# Minibinder design against a Thermotogota acyl carrier protein

The serine of the Asp-Ser-Leu motif, where acyl carrier proteins carry their phosphopantetheine arm, marks one end of this site. The target is a Thermotogota acyl carrier protein, and the starting design is a helical minibinder of 94 residues. All structures and binding changes here are computed, and none is measured.

Target sequence: MRDLEIYEIVKGIIVKRMGVSASTVLPQSSLTEDIGADSLELVDLMMDLEEILGIRIENSELSDVETVRDVVNLIESKRRVSV

Starting design: SREREIRRIERRVERLRRRWEDFLRDLPEDLPEFLRELRYAGMAIYVLKKIELGRPIRRYGPDPRVEEIERKLDRLERKVEALQRRVRRRLRRQ

Modelled complex:
């Protein structure tokens, strides 16, 4: 799955879960400050991403995520093709 | 005071965490139909304890959002209790 597709999937999940307009979801958008997710909504969001993208997000990694780009980068780091 | 309120919430989260760990210790290892909800509960407890209550930065200090954290904890406690009841019911049928 390519980087552009990952961003669009993340954006779609954020729009659906949070009920915000797509224009609010930019790479630099803060999940809490700009999009308005509370901490438990972030858990739901991350678990949706786990299921749809087939990845495992560790609890300790949640503290490192602030922006939409942080989410995309985390997913990319986990989806690298193993040779 | 706000400090006392935060400490009360911290104690509630710690009790929830301990009960959750005890519950997990007794589970059989293969409950695929509950996998998502089990992961949600563990991750949510971690977030409340380590991120919401444990951050030493902008979110922690004197925060007027104690009520918001408490509402999140109330919701989480209800979800955990409902999950535990459904799991226990499932295990009794085996």
């Amino acid at each position: 799955m390519r980087d552009l597709e990952i961003y669009e999937i993340v954006k779609g999940i954020i729009v659906k879960r949070m009920g915000v307009s797509a224009s609010t979801v930019l790479p630099q958008s803060s999940l809490t400050e700009d999009i308005g997710a509370d901490s438990l909504e972030l858990v739901d969001l991350m678990m949706d991403l786990e299921e749809i993208l087939g990845i495992r997000i560790e609890n300790s990694e949640l503290s490192d995520v602030e922006t939409v780009r942080d989410v995309v980068n985390l997913i990319e780091s986990k989806r690298r093709v193993s040779v | 005071s706000r400090e006392r309120e935060i400490r009360r919430i911290e104690r509630r989260v710690e009790r929830l965490r301990r009960r959750w760990e005890d519950f997990l210790r007794d589970l059989p290892e293969d409950l695929p139909e509950f996998l998502r909800e089990l992961r949600y509960a563990g991750m949510a407890i971690y977030v409340l304890k380590k991120i919401e209550l444990g951050r030493p930065i902008r979110r922690y200090g004197p925060d007027p959002r104690v009520e918001e954290i408490e509402r999140k904890l109330d919701r989480l406690e209800r979800k955990v209790e409902a999950l535990q009841r459904r799991v226990r019911r499932r295990l009794r049928r085996q």

Replacements are always in the binder. Each variant is built on and compared with the incumbent, the best design so far.

Variant 1. The short version for Arg36 to Gln, Tyr40 to Glu and Arg55 to His: predicted binding is much worse. No reliable pose emerges. In the incumbent's second helix, Arg36 forms salt bridges with the target's Asp48 and Glu51, and Tyr40 covers the target's Val43, Asp44 and Met47. Removing positive charge and adding a carboxylate probably suits this acidic surface poorly.

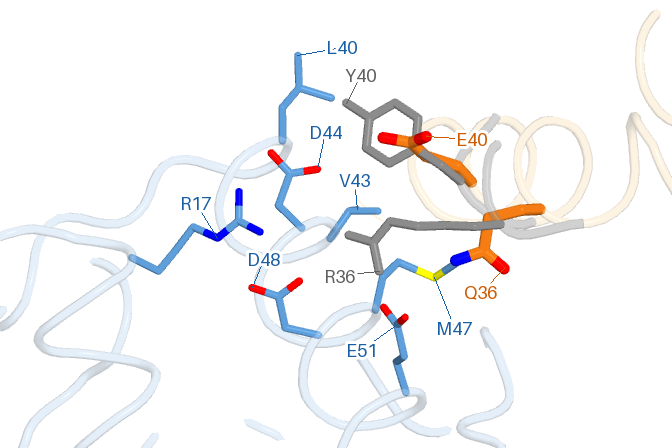
Arg36 to Gln and Tyr40 to Glu by the target's Asp44, Met47, Asp48 and Glu51, with old side chains gray, new ones orange and target residues blue. Dashes in these pictures mark polar contacts in a single prediction; the description keeps to bonds found in a majority of the models.

Variant 2. With Ala44 to Glu and Ile51 to Thr, the binder's modelled hold loosens sharply. The pose is uncertain. Binder Ala44 lies just by the target's Leu40 and Val43, an unpromising spot for a charge, while Thr offers less nonpolar surface than Ile51 sets against the target's Leu62 and Ser63.

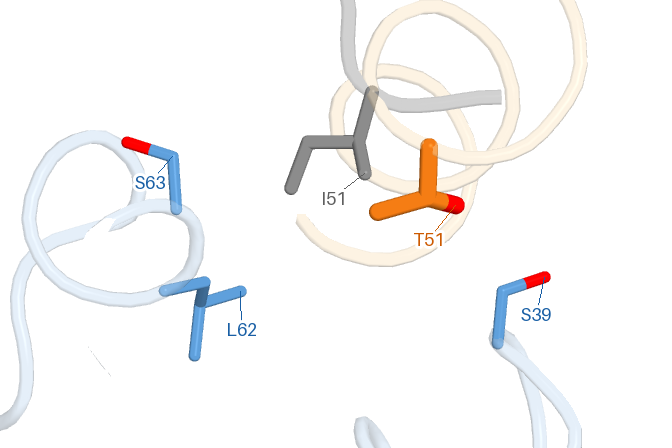
Ile51 to Thr, laid onto the earlier pose, near the target's Leu62 and Ser63.

Variant 3. Computed against the incumbent, Phe34 to Ala and Lys72 to Arg are strongly negative for binding. In the third helix, Arg72 trades the lysine's hydrogen bond to the target's Ser39 for a salt bridge to its Asp38. The contacts hardly explain so large a drop. Phe34 has no lasting target contact, but may support the binder's fold.

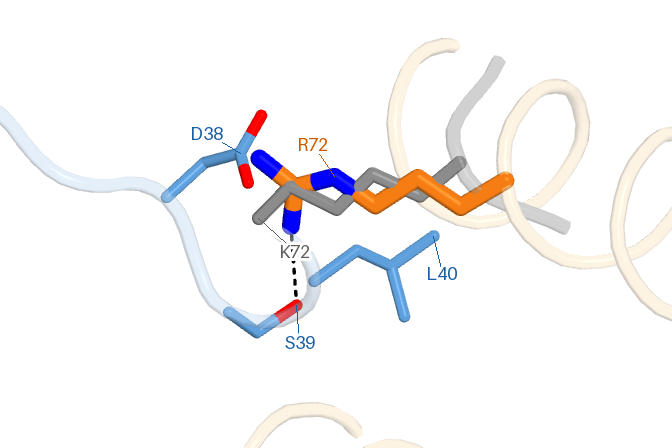
Lys72 to Arg beside the target's Asp38, Ser39 and Leu40.

Variant 4. The model gives improved binding for Gly42 to Asp, Tyr46 to Phe and Glu52 to Asp, all in the second helix. Where glycine only grazes the target's Asn59, Asp42 hydrogen-bonds to it, and binder Arg39 now does too. Phe46 still rests on the target's Asn59 and Ser60, and Asp52 keeps the hydrogen bond to its Ser39. The added bonds are a plausible cause, though no replacement is isolated. All three carry forward.

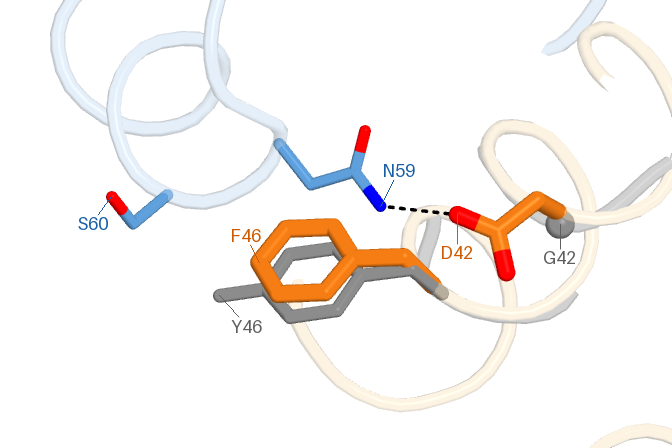
Tyr46 to Phe and Gly42 to Asp by the target's Asn59 and Ser60.

Variant 5. Predicted affinity after Ala41 to Arg and Glu77 to Gln turns out far lower. No dependable pose is found, and since neither original residue steadily touches the target, contacts offer no explanation. A long arginine might crowd the binder's own helices.

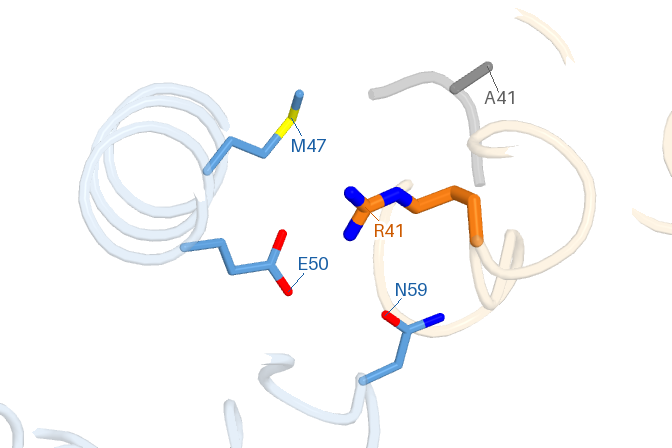
Arg replacing Ala41, laid onto the earlier pose, with the target's Met47, Glu50 and Asn59.

Variant 6. For Arg12 to Gln and Pro28 to Asp, the short version is likely better binding. Unlike the arginine, Gln12 meets the target's Asp38 and Leu40 and hydrogen-bonds to the backbone of its Ser39 and Leu40, a job well suited to an amide. More of the first helix joins in, with Arg15 and Arg19 forming salt bridges to the target's Asp38 and Asp44 respectively, while binder Lys72 lets go of the target's Ser39 and Leu40. Asp28, in a loop, makes no steady contact, and its share is unknown. Both replacements carry forward.

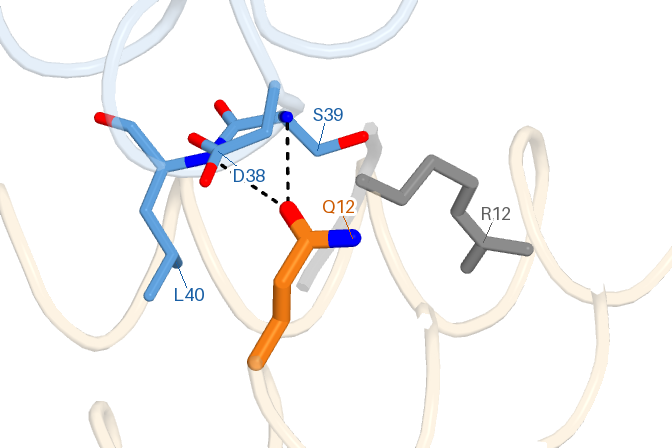
Arg12 to Gln at the target's Asp38, Ser39 and Leu40, with the old binder laid onto the new pose.

Variant 7. Given Arg39 to Pro, Tyr40 to His and Asp52 to Leu, the predicted hold weakens greatly. The binder has no settled placement. Its Arg39 normally pairs with the target's Glu50 and hydrogen-bonds to its Asn59 and Ile57 backbone. Proline can do none of this and may distort the helix, while Leu52 cannot supply the bond to the target's Ser39.

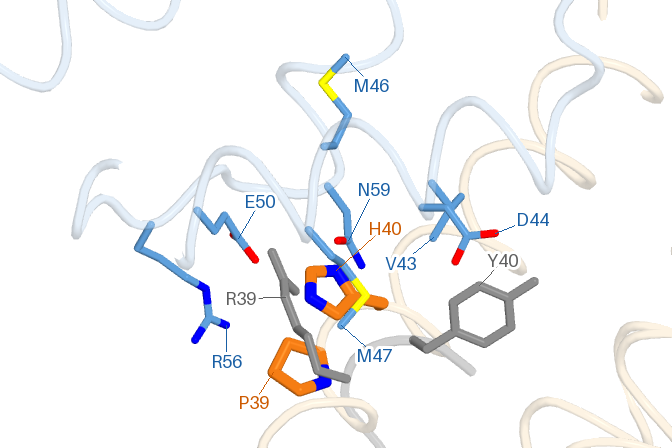
Arg39 to Pro and Tyr40 to His, laid onto the earlier pose, near the target's Val43, Met47 and Glu50.

Variant 8. Tyr40 to Ile with Asp42 to Thr computes as heavily unfavorable for binding. Ile40 still touches the target's Val43 and Met47, but Thr42 loses the hydrogen bond to its Asn59, and binder Gln12 slips off the target's Leu40. These losses may matter, as may placing two β-branched residues in one helix.

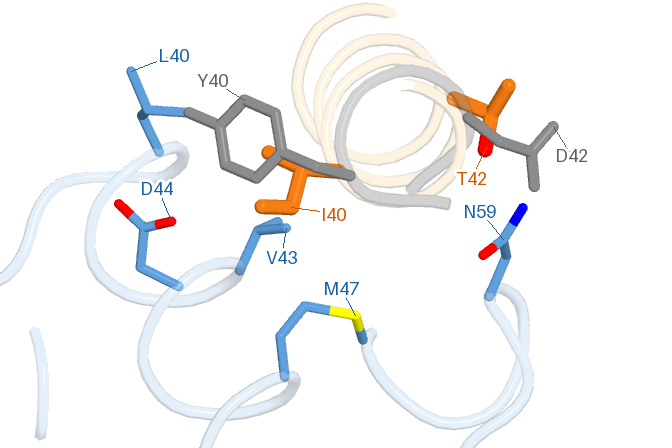
Tyr40 to Ile and Asp42 to Thr with the target's Val43, Met47 and Asn59.

Variant 9. Model output for Arg36 to Gln and Ala44 to Pro shows severely impaired binding. No pose is trustworthy. Neutral Gln cannot form salt bridges with the target's Asp48 and Glu51, and proline may kink the main contact helix.

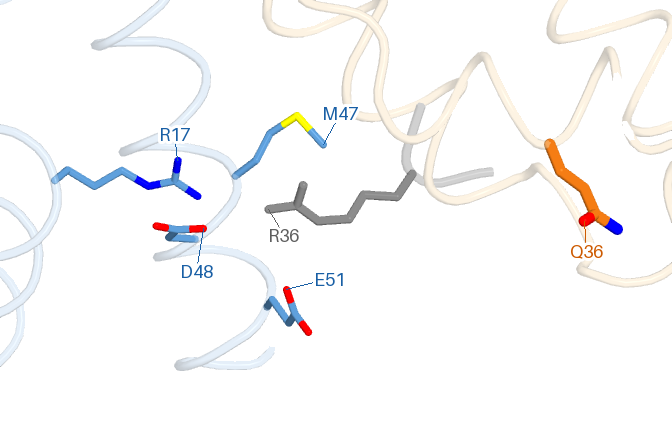
Arg36 to Gln, laid onto the earlier pose, by the target's Met47, Asp48 and Glu51.

Variant 10. Expected affinity is lower following Leu16 to Met, Arg39 to Tyr and Met43 to Thr. Met16 preserves the contact with the target's Leu40. Tyr39 hydrogen-bonds to the target's Glu50 in place of the salt bridge, and neither it nor Asp42 bonds to the target's Asn59. The shorter Thr43 keeps the target's Val43 but misses its Leu62, which may be part of the cost.

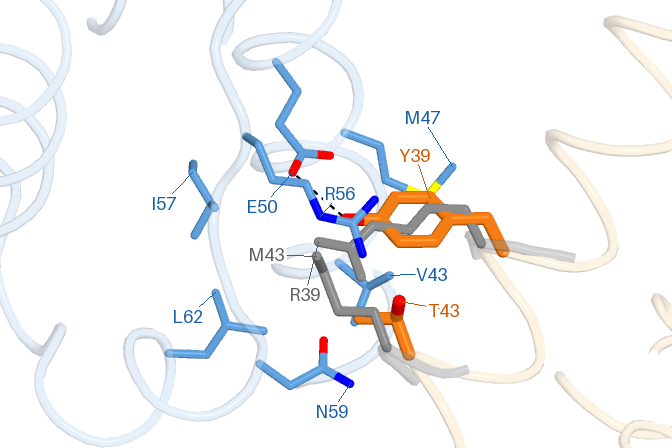
Arg39 to Tyr and Met43 to Thr among the target's Val43, Glu50, Asn59 and Leu62.

Variant 11. In short, Arg36 to Phe, Tyr40 to Met and Leu48 to Trp likely worsen binding. Phe36 stays against the target's Met47 but gives up the salt bridges. Met40 retains the tyrosine's partners, and Trp48 reaches the target's Leu40, which leucine only brushes. The added nonpolar contact apparently does not offset the lost charge pairing.

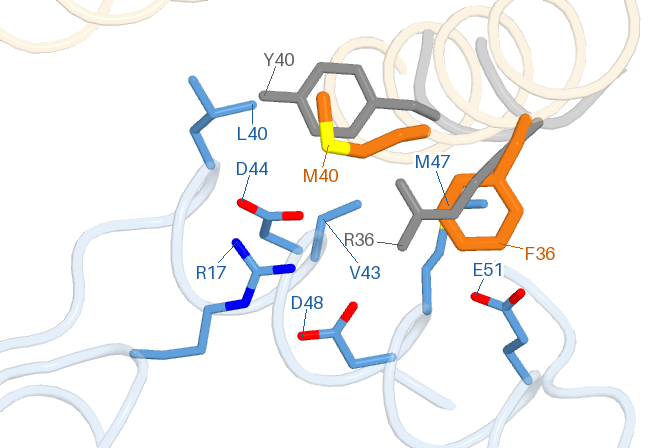
Arg36 to Phe and Tyr40 to Met facing the target's Val43, Met47, Asp48 and Glu51.

Variant 12. Once Gln12 to Phe and Phe46 to Gln are present, the computed hold loosens. Phe12 lies on the target's Asp38 and Ser39, but its ring cannot hydrogen-bond to the backbone. Gln46 keeps the target's Asn59 and loses its Ser60. The amide and the ring each seem better suited to their previous positions.

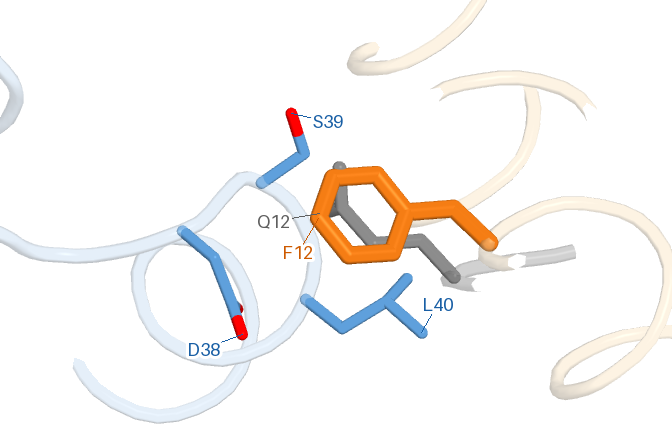
Gln12 to Phe at the target's Asp38, Ser39 and Leu40.

Variant 13. Against the incumbent, Arg19 to Lys, Arg36 to Leu and Phe46 to Asn compute as very negative for binding. Lys19, though still positive, drops the salt bridge to the target's Asp44. Leu36 touches only the target's Met47, and Asn46 only its Asn59. Losses spread across both contact helices probably add up.

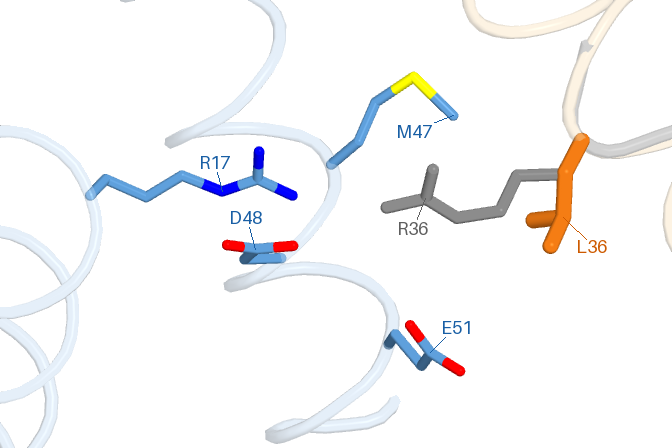
Arg36 to Leu near the target's Met47, Asp48 and Glu51.

Variant 14. The model reports impaired binding for Met43 to Ile and Ile51 to Asn. Ile43 keeps the target's Val43 and picks up its Met47 and Asn59, while Asn51 retains only the target's Ser63. Both positions abandon the target's Leu62, suggesting that covering this leucine is worth more than the new contacts.

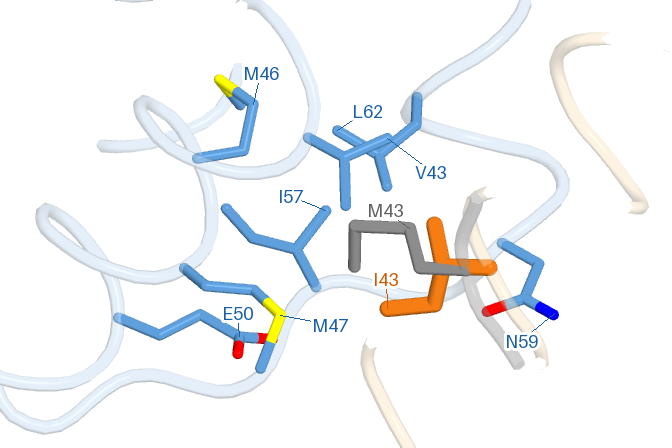
Met43 to Ile amid the target's Val43, Met47, Asn59 and Leu62.

Variant 15. After Arg15 to Asn and Arg36 to Phe, modelled affinity turns out much lower. Asn15 leaves the target's Asp38 and Leu40, Phe36 forms no salt bridges, and binder Gln12 loses its backbone hydrogen bonds to the target. Those bonds could help explain why the drop exceeds that of variant 11, which also has Phe36.

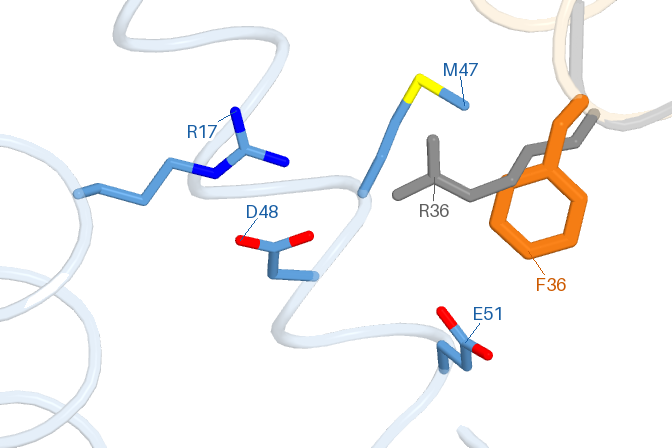
Arg36 to Phe alongside the target's Arg17, Met47, Asp48 and Glu51.

Variant 16. The short version for Gln12 to Arg, Phe46 to Tyr and Asp52 to Met: likely far worse binding. Tyr46 keeps the same partners, but neither Arg12 nor Met52 holds a steady contact. Their hydrogen bonds around the target's Ser39 are gone, which probably frees that end of the interface.

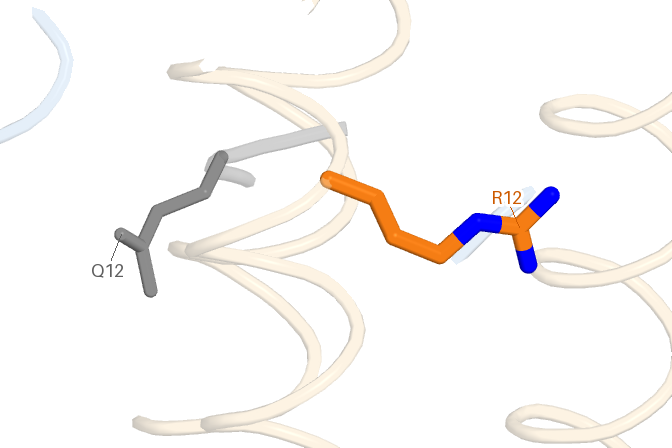
Gln12 to Arg, with the old binder laid onto the new pose and no target residue near enough to draw.

Variant 17. With Arg36 to Ile, Arg39 to Leu and Leu48 to Ile in place, the predicted hold slackens greatly. The pose is unresolved. Hydrocarbon side chains leave the target's Asp48, Glu50 and Glu51 without their arginine partners, a likelier cause than the change at lightly engaged binder position 48.

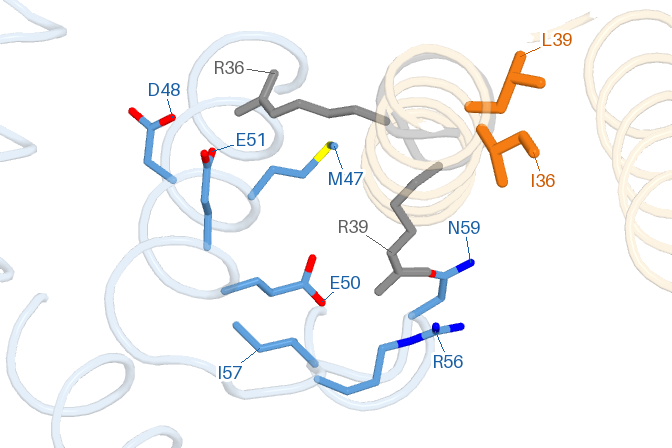
Arg39 to Leu and Arg36 to Ile, laid onto the earlier pose, by the target's Asp48, Glu50 and Glu51.

Variant 18. Arg39 to Lys and Ala44 to Glu come out strongly negative for computed binding. No convincing pose forms. Lys39 keeps the charge, whereas Glu44 brings a carboxylate toward the target's Leu40 and Val43. Variant 2 shares Glu44 and the outcome, making it a suspect, though it is never tested alone.

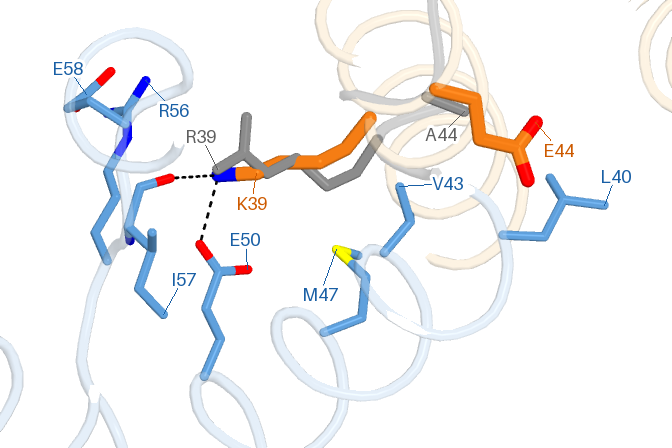
Arg39 to Lys and Ala44 to Glu near the target's Leu40, Val43 and Glu50.

Variant 19. Model output for Arg8 to Thr, Arg15 to Pro and Arg39 to His shows essentially unaltered binding. Position 8 makes no steady contact either way. Pro15 loses the salt bridge to the target's Asp38, but Gln12 keeps its backbone bonds. His39 stays against the target's Met47 and Arg56 and hydrogen-bonds to its Glu50, perhaps also easing repulsion from that Arg56. Neither Arg15 nor Arg39 appears indispensable, and the incumbent stays.

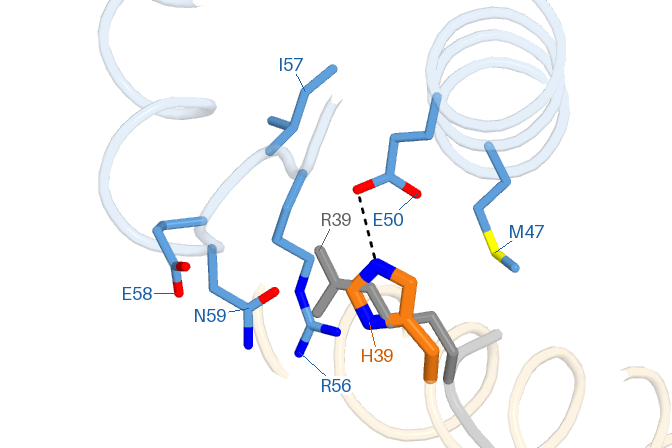
Arg39 to His with the target's Met47, Glu50 and Arg56.

The best design is variant 6, which carries Gln12, Asp28, Asp42, Phe46 and Asp52. It has a confidently modelled interface and is predicted to bind far better than the start.

Final design: SREREIRRIERQVERLRRRWEDFLRDLDEDLPEFLRELRYADMAIFVLKKIDLGRPIRRYGPDPRVEEIERKLDRLERKVEALQRRVRRRLRRQ

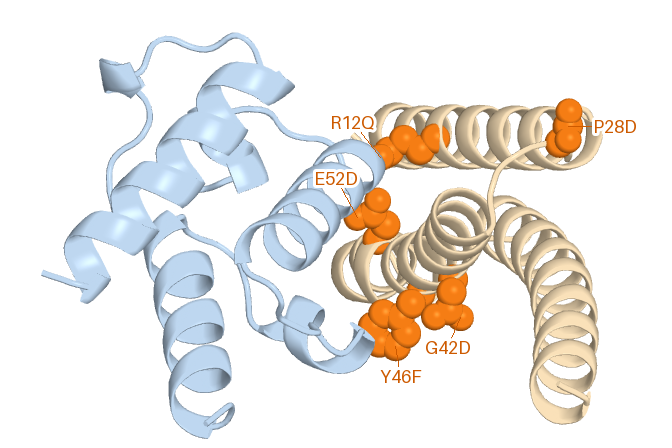
The final complex, with the target pale blue, the binder pale orange and side chains that differ from the start as orange spheres.

The predictions favor a nonpolar center with polar anchors around it, although every inference rests on combined replacements. In the center, binder Tyr40, Met43, Val47 and Ile51 cover the target's Val43, Met47 and Leu62, with Met43 and Ile51 both reaching that leucine. At one end, the binder's Gln12 amide and Asp52 carboxylate hydrogen-bond around the target's Ser39, while binder Leu16 rests on the target's Leu40. Binder Asp42 and an aromatic ring at position 46 suit the target's Asn59 and Ser60.

Along the acidic edge, the model favors binder Arg36 against the target's Asp48 and Glu51, since every variant replacing it fares worse, and Arg19 supplies a partner for the target's Asp44. Binder positions 15 and 39 seem more tolerant, with histidine a possible substitute opposite the target's Glu50. The predictions argue against charge or proline at binder Ala44, small polar residues at positions 43, 46 and 51, and casual changes to Phe34 or Ala41, which may matter despite making no steady target contact.